# A nanobody on shikimate kinase: a greasy groove ringed with charge

How does one small protein hold a surface that is greasy and charged at once? The target is shikimate kinase from Candidatus Lambdaproteobacteria, an enzyme of the pathway that makes aromatic amino acids. The site offers Phe8, Met9, Phe47 and Leu131 as oily ground. Around them stand the positive charges of Arg116, Arg127, Lys134 and Arg135, with the negative Glu52 close by. A binder has to bury grease and match charge within a few residues of each other.

The binder is a nanobody, numbered here straight along its chain. Every structure and every verdict on binding in this talk is computed, not measured at the bench.

Target sequence: MNVVLVGFMASGKSSVGKRVARRLGYSFLDTDHFIEAELGCTISEIFAIQGEPYFRMLETRLLQNLPRLENHVIATGGGIVTTPGNMELLKRIGVVVFLNAEREDIISRLERDTRRPMVQGGDLRERVTTLLDKRLPLYREADVIVNTAGCSVNQTASEVLRQVARRLPELPLHATSRGARTRRGTRTDAAAPAESP

Starting nanobody: QVQLVESGGGLVQPGGSLRLSCAASGFTLSDYVNSWVRQAPGEGFEWVSSINIGGRTYDGDSAKGRFTTSRDDAKNTLYLQMSNLQPEDTGVYYCATQEGYGYYLSDASWGQGTQVTVSS

A model of the two together, with the target as the first chain:
């Protein structure tokens, strides 16, 4: 069985996903990094050279090959849900979890990310708000919604495990209880959105 | 505000040719990457080709040697010249473009599509 994470960029999908995978004894796959490795270039380069529709096609092709995968946590790119039919493919792969991060947390993380100079500028807030509002209904089609506000990576991972366990009753109980020490801790390890698109 | 309107589709015999047009309004095509995408009946979307800001074109495997993508900046129009059409090229052809946001914050705009049918 697989766990699939969806959500906006800088929502912590890779950080949370790696923690969830470790606690389940599952393998971890990031769809963006997989595509980058396969093509030998960054997503920024793909968008600038072949464009977004080409990248969305690569995402869908990857999803079509994943249903035979087992015991994986899969972090997906922030726009993967926008392609018609992809949410259905994701649900065939595993339990789809939406990591619902606050807009202000997303903006804060993107402002600190110097590796993406095109997301820096006077209109970052407007761009995030517009795109997040467009995508939110699509993310909410996920099987499970996990709110990340006020939660550390560990607290978010514990909540993901708790919610997924209700759908996968054979899941080890120790995996669902680990890392639930504090729910209101500072979100320091979620400040690095390096593994989002 | 942003609109893309495809035209030029129709019924052709195998081996025939068509030229598709995509007229843009509300933005300048040459400021962004523009793409042709198609969808065969019962299939997912297939990327056909792209033209970047600098005017360089990139072709998918289905387009190489048969289709030519061009852009007329004065008319703000994208073209797809298709030749040697085969039944496998049947589908709805869409143009798409990124609206000038950063590439991670981009959401492509799509036209409504034009039908191309290749049959004897």
């Amino acid at each position: 069985m697989n766990v699939v994470l969806v959500g906006f960029m800088a929502s912590g999908k890779s950080s949370v996903g790696k923690r969830v995978a470790r606690r389940l004894g599952y393998s971890f796959l990031d769809t963006d990094h997989f595509i980058e490795a396969e093509l030998g270039c960054t997503i920024s380069e793909i968008f600038a050279i072949q464009g977004e529709p080409y990248f969305r096609m690569l995402e869908t092709r990857l999803l079509q090959n994943l249903p035979r995968l087992e015991n994986h946590v899969i972090a997906t790119g922030g726009g993967i849900v926008t392609t018609p039919g992809n949410m259905e493919l994701l649900k065939r792969i595993g339990v789809v979890v939406f990591l619902n991060a606050e807009r202000e947390d997303i903006i804060s993380r993107l402002e600190r990310d110097t590796r993406r100079p095109m997301v820096q500028g006077g209109d970052l807030r407007e761009r995030v708000t517009t795109l997040l509002d467009k995508r939110l209904p699509l993310y909410r089609e996920a099987d499970v919604i996990v709110n990340t506000a006020g939660c550390s990576v560990n607290q978010t991972a514990s909540e993901v495990l708790r919610q997924v366990a209700r759908r996968l009753p054979e899941l080890p109980l120790h995996a669902t209880s680990r890392g639930a020490r504090t729910r209101r801790g500072t979100r320091t390890d979620a400040a690095a959105p390096a593994e989002s698109p | 505000q942003v609109q893309l309107v495809e035209s030029g589709g129709g019924l052709v015999q195998p081996g025939g040719s068509l030229r598709l047009s995509c007229a843009a309004s509300g933005f300048t095509l040459s400021d962004y990457v523009n793409s042709w995408v198609r969808q065969a009946p019962g299939e997912g979307f297939e990327w056909v080709s792209s033209i970047n800001i600098g005017g360089r074109t990139y072709d998918g495997d289905s387009a190489k040697g048969r289709f030519t993508t061009s852009r007329d900046d004065a008319k703000n129009t994208l073209y797809l010249q298709m030749s040697n059409l085969q039944p496998e090229d049947t589908g709805v052809y869409y143009c798409a473009t990124q609206e000038g946001y950063g590439y991670y914050l981009s959401d492509a705009s799509w036209g409504q599509g034009t039908q191309v049918t290749v049959s004897s």

In the starting model, the third loop does much of the work. Leu105 sits in the oily groove, Asp107 pairs with Lys134, and Tyr101 lies against Arg127. The first and second loops cover the stretch from Ala48 to Pro53. This design is our first template, and each mutant is compared with the template of its moment.

## The third loop meets the second

The first mutant carries two mutations in the third loop, arginine in place of Tyr101 and proline in place of Ala108. It scores below the template. Tyr101 rests on the target's Arg127, while Arg101 finds no steady partner, perhaps because two positive charges repel. Pro108 still touches Glu52 but loses the backbone hydrogen bond that Ala108 makes there. Tyr103 and Tyr104 lose contacts too, and the pair cannot be untangled.

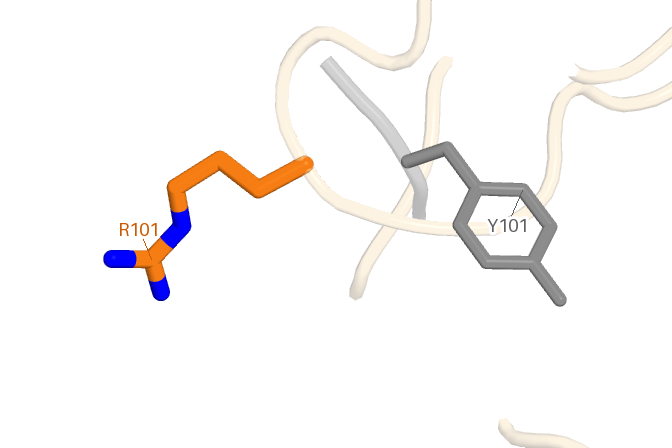
Arginine in place of Tyr101, with the old binder laid onto the new pose and no target residue close enough to be drawn; the old side chain is gray and the new one orange, and target residues, where drawn, are blue. In every panel, a dashed line is a polar contact in that particular model; some don't hold up in repeat predictions, and the text doesn't count them.

Next, in the second loop, come arginine in place of Asn52 and phenylalanine in place of Tyr58. This mutant underperforms the template in silico. Yet Arg52 grazes the target's Ala48 and Ile49 just as Asn52 does, and Phe58 covers Ile49 and Gln50 as Tyr58 does. The contacts do not explain the drop.

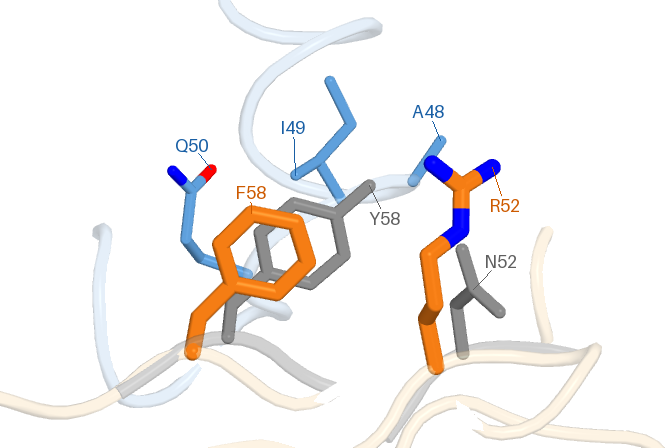
Phenylalanine in place of Tyr58 and arginine in place of Asn52, near the target's Ala48, Ile49 and Gln50.

Back in the third loop, phenylalanine replaces Tyr101 and arginine replaces Tyr103. Predicted binding is far weaker. In the template, Tyr101 lies on Arg127, and Tyr103 nestles against Ser44 and Phe47. The mutant's pose is too uncertain for its new contacts to be read. A charged side chain may suit the aromatic Phe47 poorly, but with two mutations that remains a suspicion.

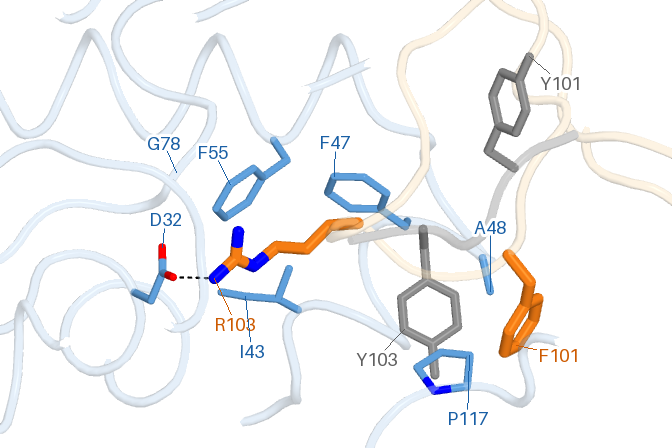
Arginine in place of Tyr103 and phenylalanine in place of Tyr101, with target residues including Ile43, Phe47 and Ala48.

The next mutant has histidine in place of Ser50 and asparagine in place of Ser106. It scores far below the template. The side chain of Ser50 hydrogen-bonds to the backbone of the target's Gln50. Ser106 reaches Glu52 with its side chain and Arg135 with its backbone. None of this can be traced in the mutant, whose pose is unreliable. Histidine is much larger than serine and may crowd its spot, though either mutation could be responsible.

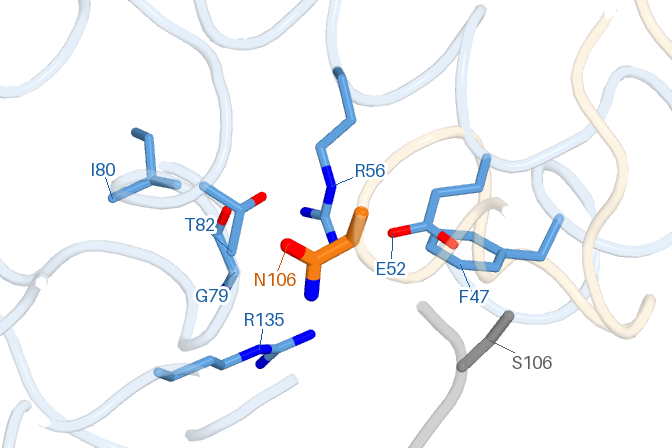
Asparagine in place of Ser106, laid onto the earlier design's pose, with target residues including Phe47, Glu52 and Arg135.

## The first loop, over Gly51 and Pro53

Here threonine stands in place of Val33 and alanine in place of Ser35. The pair is predicted to weaken binding severely. Val33 lies over the target's Gly51, and Ser35 sits against Pro53. The model gives no trustworthy placement for the replacements. Threonine is more polar than valine, which may cost some greasy contact, but the two effects cannot be separated.

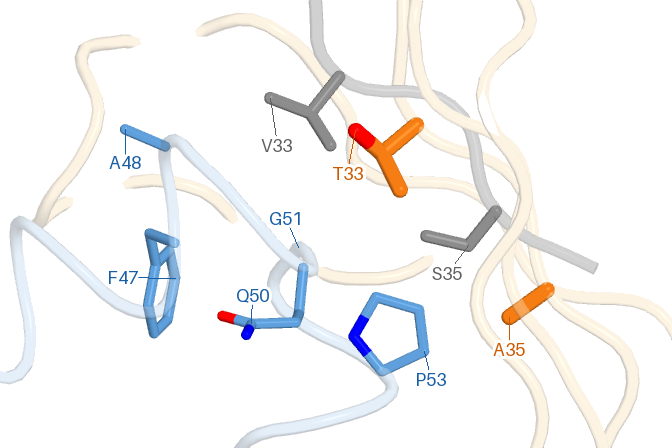
Threonine in place of Val33 and alanine in place of Ser35, with the target's Phe47, Ala48, Gln50, Gly51 and Pro53.

## The groove, its charged rim and position 102

Now a single mutation, asparagine in place of Leu105. Affinity is expected to fall steeply. Leu105 is surrounded by Phe8, Met9, Val119 and Val128, with Arg127 alongside. The mutant's own contacts are not reliably modelled. The likely reason is polarity: asparagine is a poor match for so oily a setting.

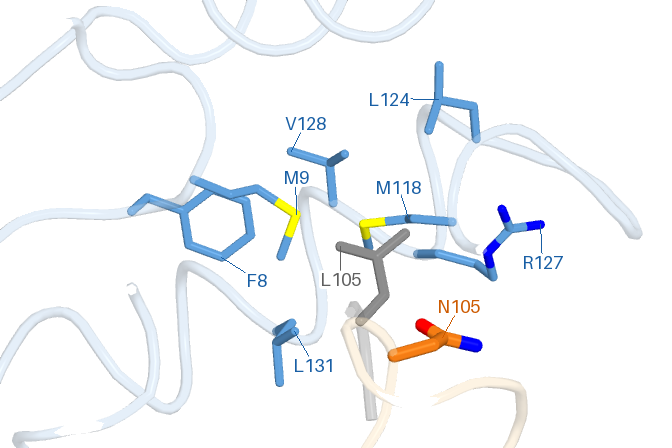
Asparagine in place of Leu105, with target residues including Phe8, Met9, Arg127 and Leu131.

Phenylalanine in place of Tyr101 returns, this time with asparagine in place of Asp107, and the mutant ranks below the template. Asp107 forms a salt bridge with Lys134 and lies on Leu131, despite sitting near the like-charged Glu52. Asn107 only brushes Glu52. Being neutral, it cannot replace the salt bridge, a plausible part of the loss. Phe101 also drifts from Arg127 to a faint touch on Met118, and Leu105 gives up Val128, so the blame stays shared.

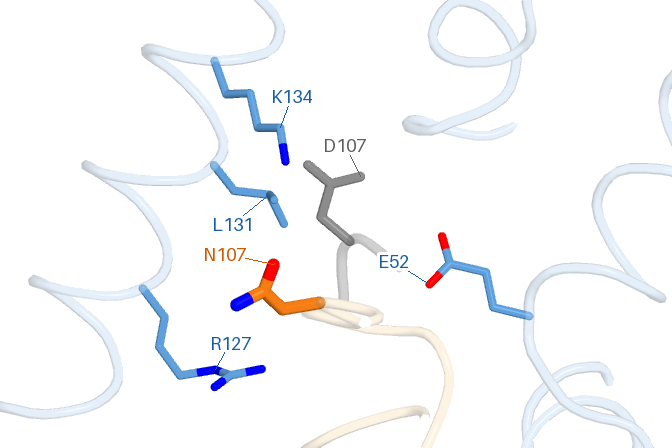
Asparagine in place of Asp107, with the target's Glu52, Arg127, Leu131 and Lys134.

One position along from Tyr101, tyrosine goes in place of Gly102. This mutant outperforms the template in silico and becomes the new template. Gly102 has no steady contact with the target, whereas Tyr102 covers Pro117, Met118 and Val119. The simplest inference is that a side chain now fills space that glycine leaves empty. Nearby, Gln98 gains Phe47 and Tyr104 gains Leu110.

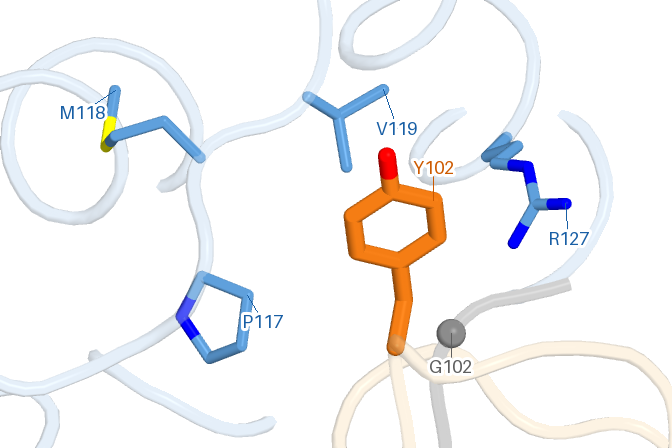
Tyrosine in place of Gly102, with the target's Pro117, Met118, Val119 and Arg127.

On this template, tyrosine replaces Leu105 and glutamate replaces Asp107. Predicted binding is essentially unchanged. Tyr105 keeps Arg127, trades Val128 for Met9, Val119 and Leu124, and so stays among greasy neighbours. Glu107 keeps the negative charge, holding Lys134 and adding a salt bridge to Arg135. Against that, Trp47, Tyr102 and Tyr103 each lose a contact, which may offset the gains.

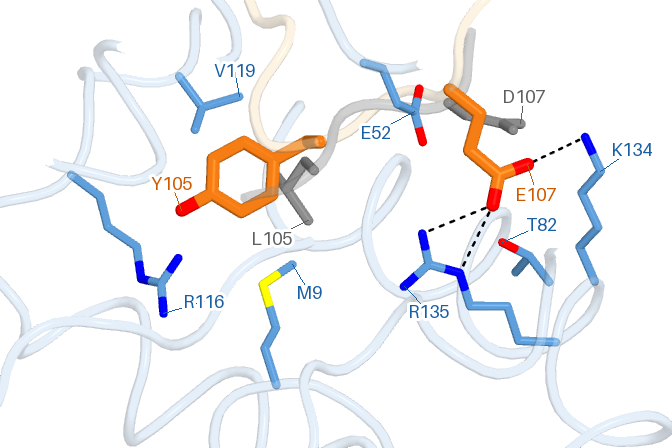
Tyrosine in place of Leu105 and glutamate in place of Asp107, with target residues including Met9, Arg116, Lys134 and Arg135.

Glutamate in place of Asp107 appears again, now beside aspartate in place of Ser106. The mutant scores level with the template. Ser106 touches Phe47 and hydrogen-bonds to Glu52; Asp106 gives these up for a salt bridge with Arg127. Glu107 again pairs with both Lys134 and Arg135, though it sits near the like-charged Glu52. Favourable and unfavourable charge contacts may roughly cancel.

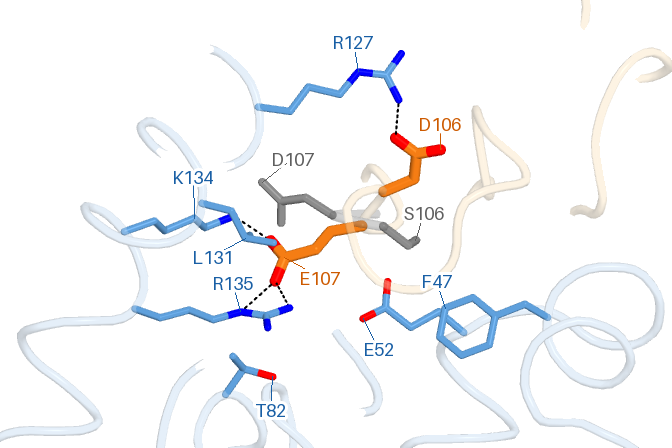
Glutamate in place of Asp107 and aspartate in place of Ser106, with target residues including Glu52, Arg127, Lys134 and Arg135.

## Positions 58 and 98, beside Gln50 and Glu52

This mutant joins threonine in place of Tyr58 to aspartate in place of Gln98. It scores above the template and takes its place. The contacts hardly foretell that. Tyr58 rests on Ile49, while the smaller Thr58 only skims Ile49 and Gln50. Asp98 keeps the side-chain hydrogen bond to the backbone of Glu52 and gains Gly51, but loses Phe47 and brings its negative charge near that of Glu52. Which mutation helps, and why, stays open.

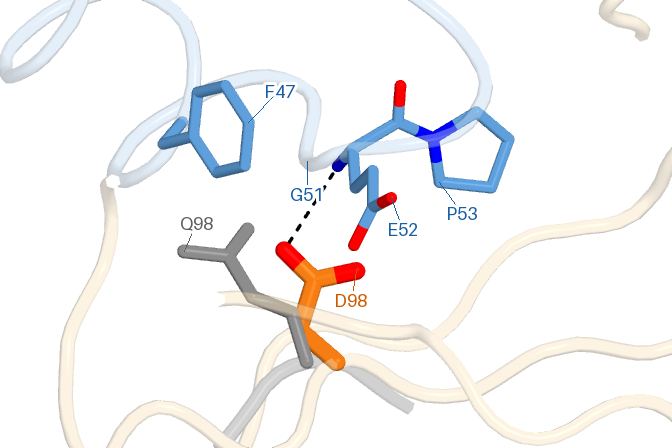
Aspartate in place of Gln98, with the target's Phe47, Gly51, Glu52 and Pro53.

## The groove again, and Arg127

Tyrosine in place of Leu105 now stands alone, and the predicted affinity holds steady. Leu105 touches Phe8, Met9, Arg127 and Leu131, and its backbone hydrogen-bonds to Arg127. Tyr105 loses that bond but spreads over Met9, Leu110, Arg116, Leu124 and Arg127. A large aromatic ring can evidently find greasy contacts here too, while Tyr103 and Tyr104 loosen their own.

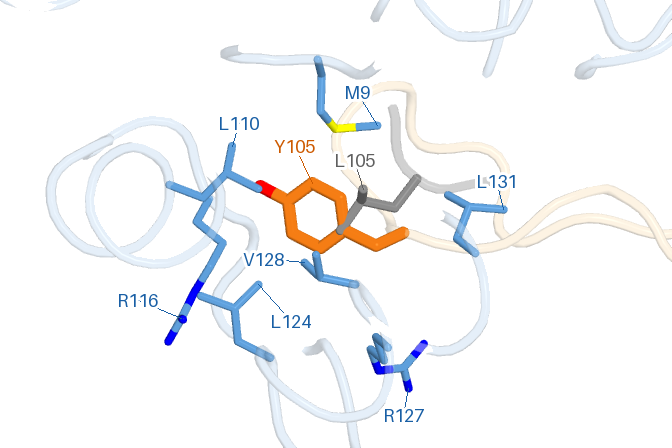
Tyrosine in place of Leu105, with target residues including Met9, Leu110, Arg116 and Arg127.

The same mutation is then joined by tyrosine in place of Glu99. Predicted binding is far weaker. Glu99 makes a salt bridge with Arg127, and Tyr99 makes no steady contact at all. Since Tyr105 alone is neutral on this very template, suspicion falls on position 99, or on the two tyrosines together. A lost charge pair is the natural inference.

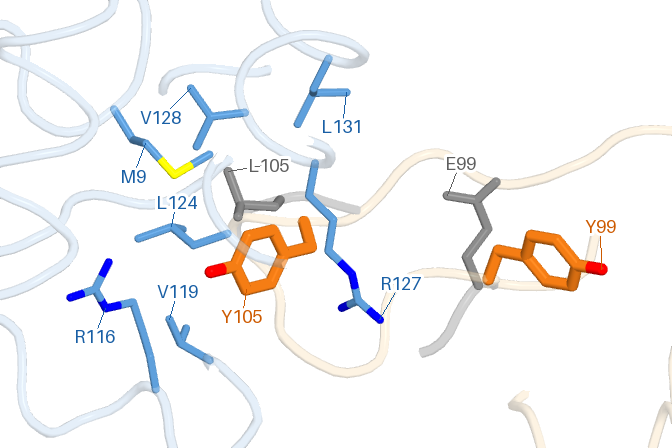
Tyrosine in place of Leu105 and tyrosine in place of Glu99, with target residues including Met9, Arg116, Leu124 and Arg127.

## Position 35, near Pro53

Leucine goes in place of Ser35, alone, and the mutant falls far below the template. Ser35 makes only light contact with Gln50 and Pro53. With leucine, the pose cannot be trusted. The added bulk may simply not fit, although the model does not show a clash we can point to.

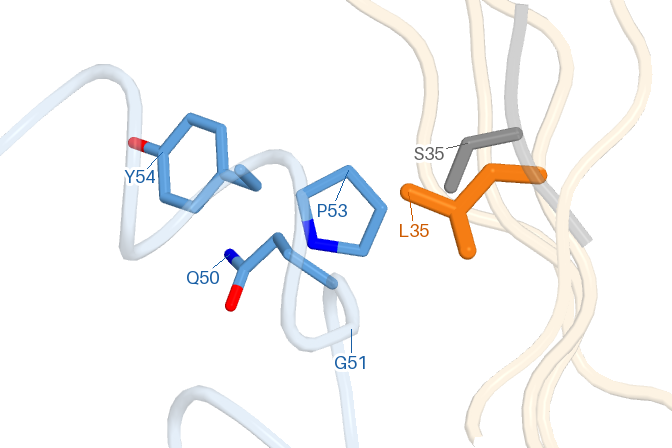
Leucine in place of Ser35, with the target's Gln50, Gly51, Pro53 and Tyr54.

## Positions 99 and 102, along the loop by Val119

Tryptophan in place of Tyr102 leaves the predicted binding about where it was. Tyr102 by now only skims Val119, Gln120 and Arg127. Trp102 lies more firmly on Leu110, Arg116 and Pro117, but Asp98 loses its packing against Glu52, which may balance the account.

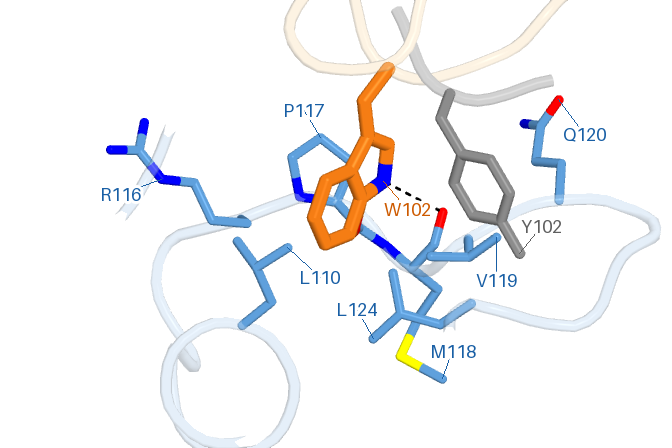
Tryptophan in place of Tyr102, with target residues including Leu110, Arg116, Pro117 and Val119.

Then come aspartate in place of Glu99 and valine in place of Tyr102. This pair is predicted to strengthen binding, and it becomes the template. Asp99 keeps the salt bridge with Arg127, as its unchanged charge allows. Val102 makes only a light touch on Val119. Tyr104 gains Leu110 while Leu105 loses Met9. These contacts do not account for the gain, and neither mutation can claim it.

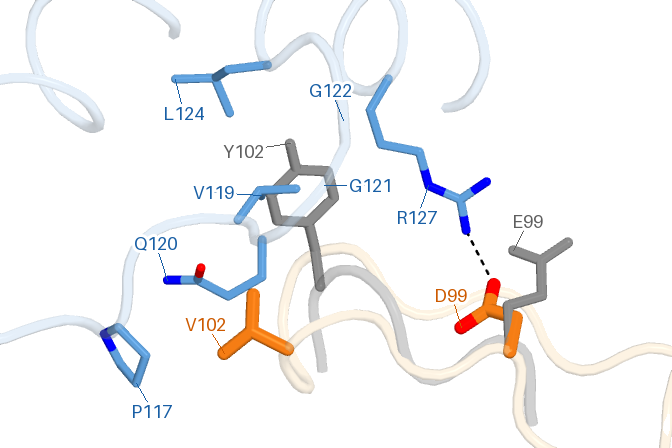
Valine in place of Tyr102 and aspartate in place of Glu99, with target residues including Pro117, Val119, Gln120 and Arg127.

## Positions 98, 50 and 101

Proline in place of Asp98 is expected to reduce affinity sharply. Asp98 lies on Gly51 and Glu52 and hydrogen-bonds to the backbone of Glu52 through its side chain. Pro98 has no polar side chain to make that bond, and it keeps no steady contact. Trp47 also lets go of Gln50, and Asp107 loses its backbone hydrogen bond to Glu52.

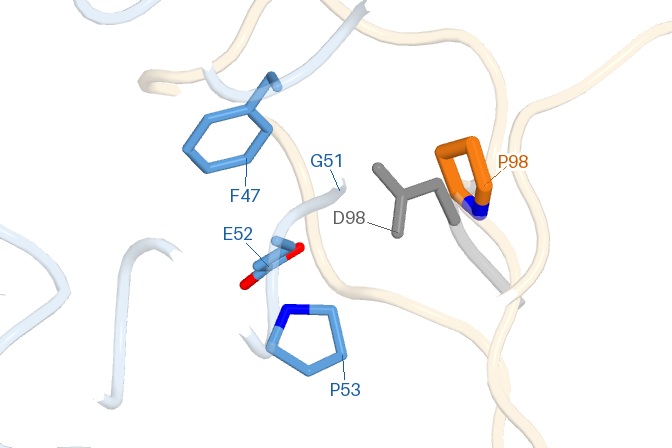
Proline in place of Asp98, with the target's Phe47, Gly51, Glu52 and Pro53.

Leucine in place of Ser50 joins phenylalanine in place of Tyr101, and the mutant scores far below the template. Phe101 keeps Val119 and Arg127, just as Tyr101 does. Leu50 still lies on Gln50 but, lacking a polar group, loses the hydrogen bond to its backbone. Val33, Val37 and Trp47 each lose a contact as well. Position 50 looks the likelier culprit, without proof.

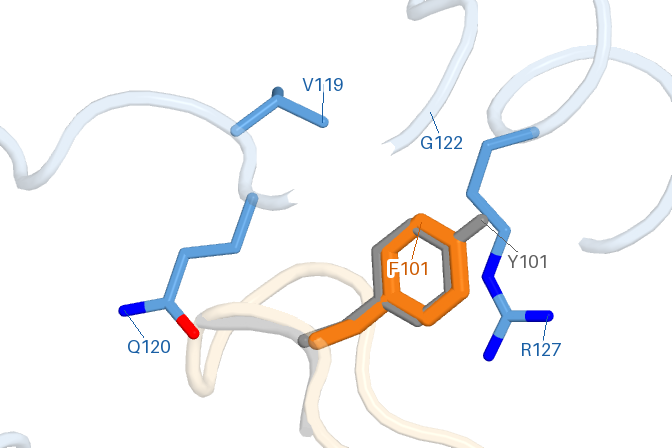
Phenylalanine in place of Tyr101, with the target's Val119, Gln120, Gly122 and Arg127.

The last template is therefore the best design overall, predicted to bind far more strongly than the starting nanobody. It differs by Thr58, Asp98, Asp99 and Val102.

Final nanobody: QVQLVESGGGLVQPGGSLRLSCAASGFTLSDYVNSWVRQAPGEGFEWVSSINIGGRTTDGDSAKGRFTTSRDDAKNTLYLQMSNLQPEDTGVYYCATDDGYVYYLSDASWGQGTQVTVSS

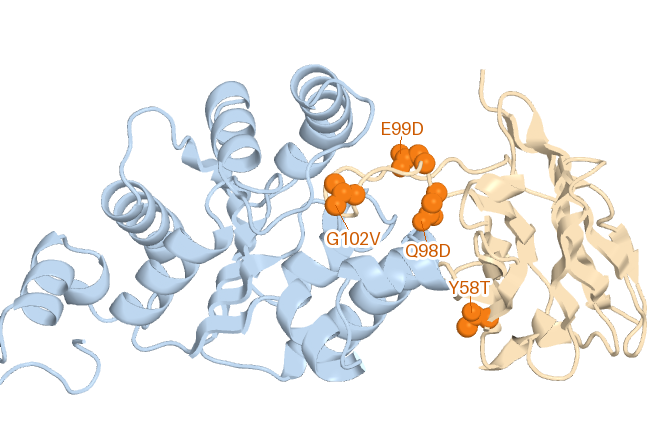
The whole final complex, with the target in pale blue, the binder in pale orange, and the side chains that differ from the start as orange spheres.

## What this site wants from a binder

The predictions favor a greasy side chain at position 105, in the groove by Phe8, Met9 and Arg127. Leucine and tyrosine serve about equally, while asparagine fares far worse. Around the groove they favor negative charge: aspartate or glutamate at 99, facing Arg127, and at 107, facing Lys134. Losing the charge at either place goes with a worse score, though always alongside a second mutation.

Beside Glu52, position 98 favors a side chain that can hydrogen-bond to the target's backbone. Glutamine and aspartate both do so, and proline is best avoided. Serine at 50 makes a similar bond to Gln50; both mutants that replace it fall far behind, each with a partner mutation. Serine at 35 is also best kept, since leucine alone is costly there.

Position 102 is more tolerant. Tyrosine beats glycine, tryptophan matches tyrosine, and valine appears in the best design, though only together with Asp99. Threonine at 58 carries the same caution, having arrived with Asp98. At 101 and 103, the predictions give no support for arginine, again only from paired mutations. The surest lessons come from single changes: keep grease in the groove, keep position 35 small, and keep the hydrogen bond at 98.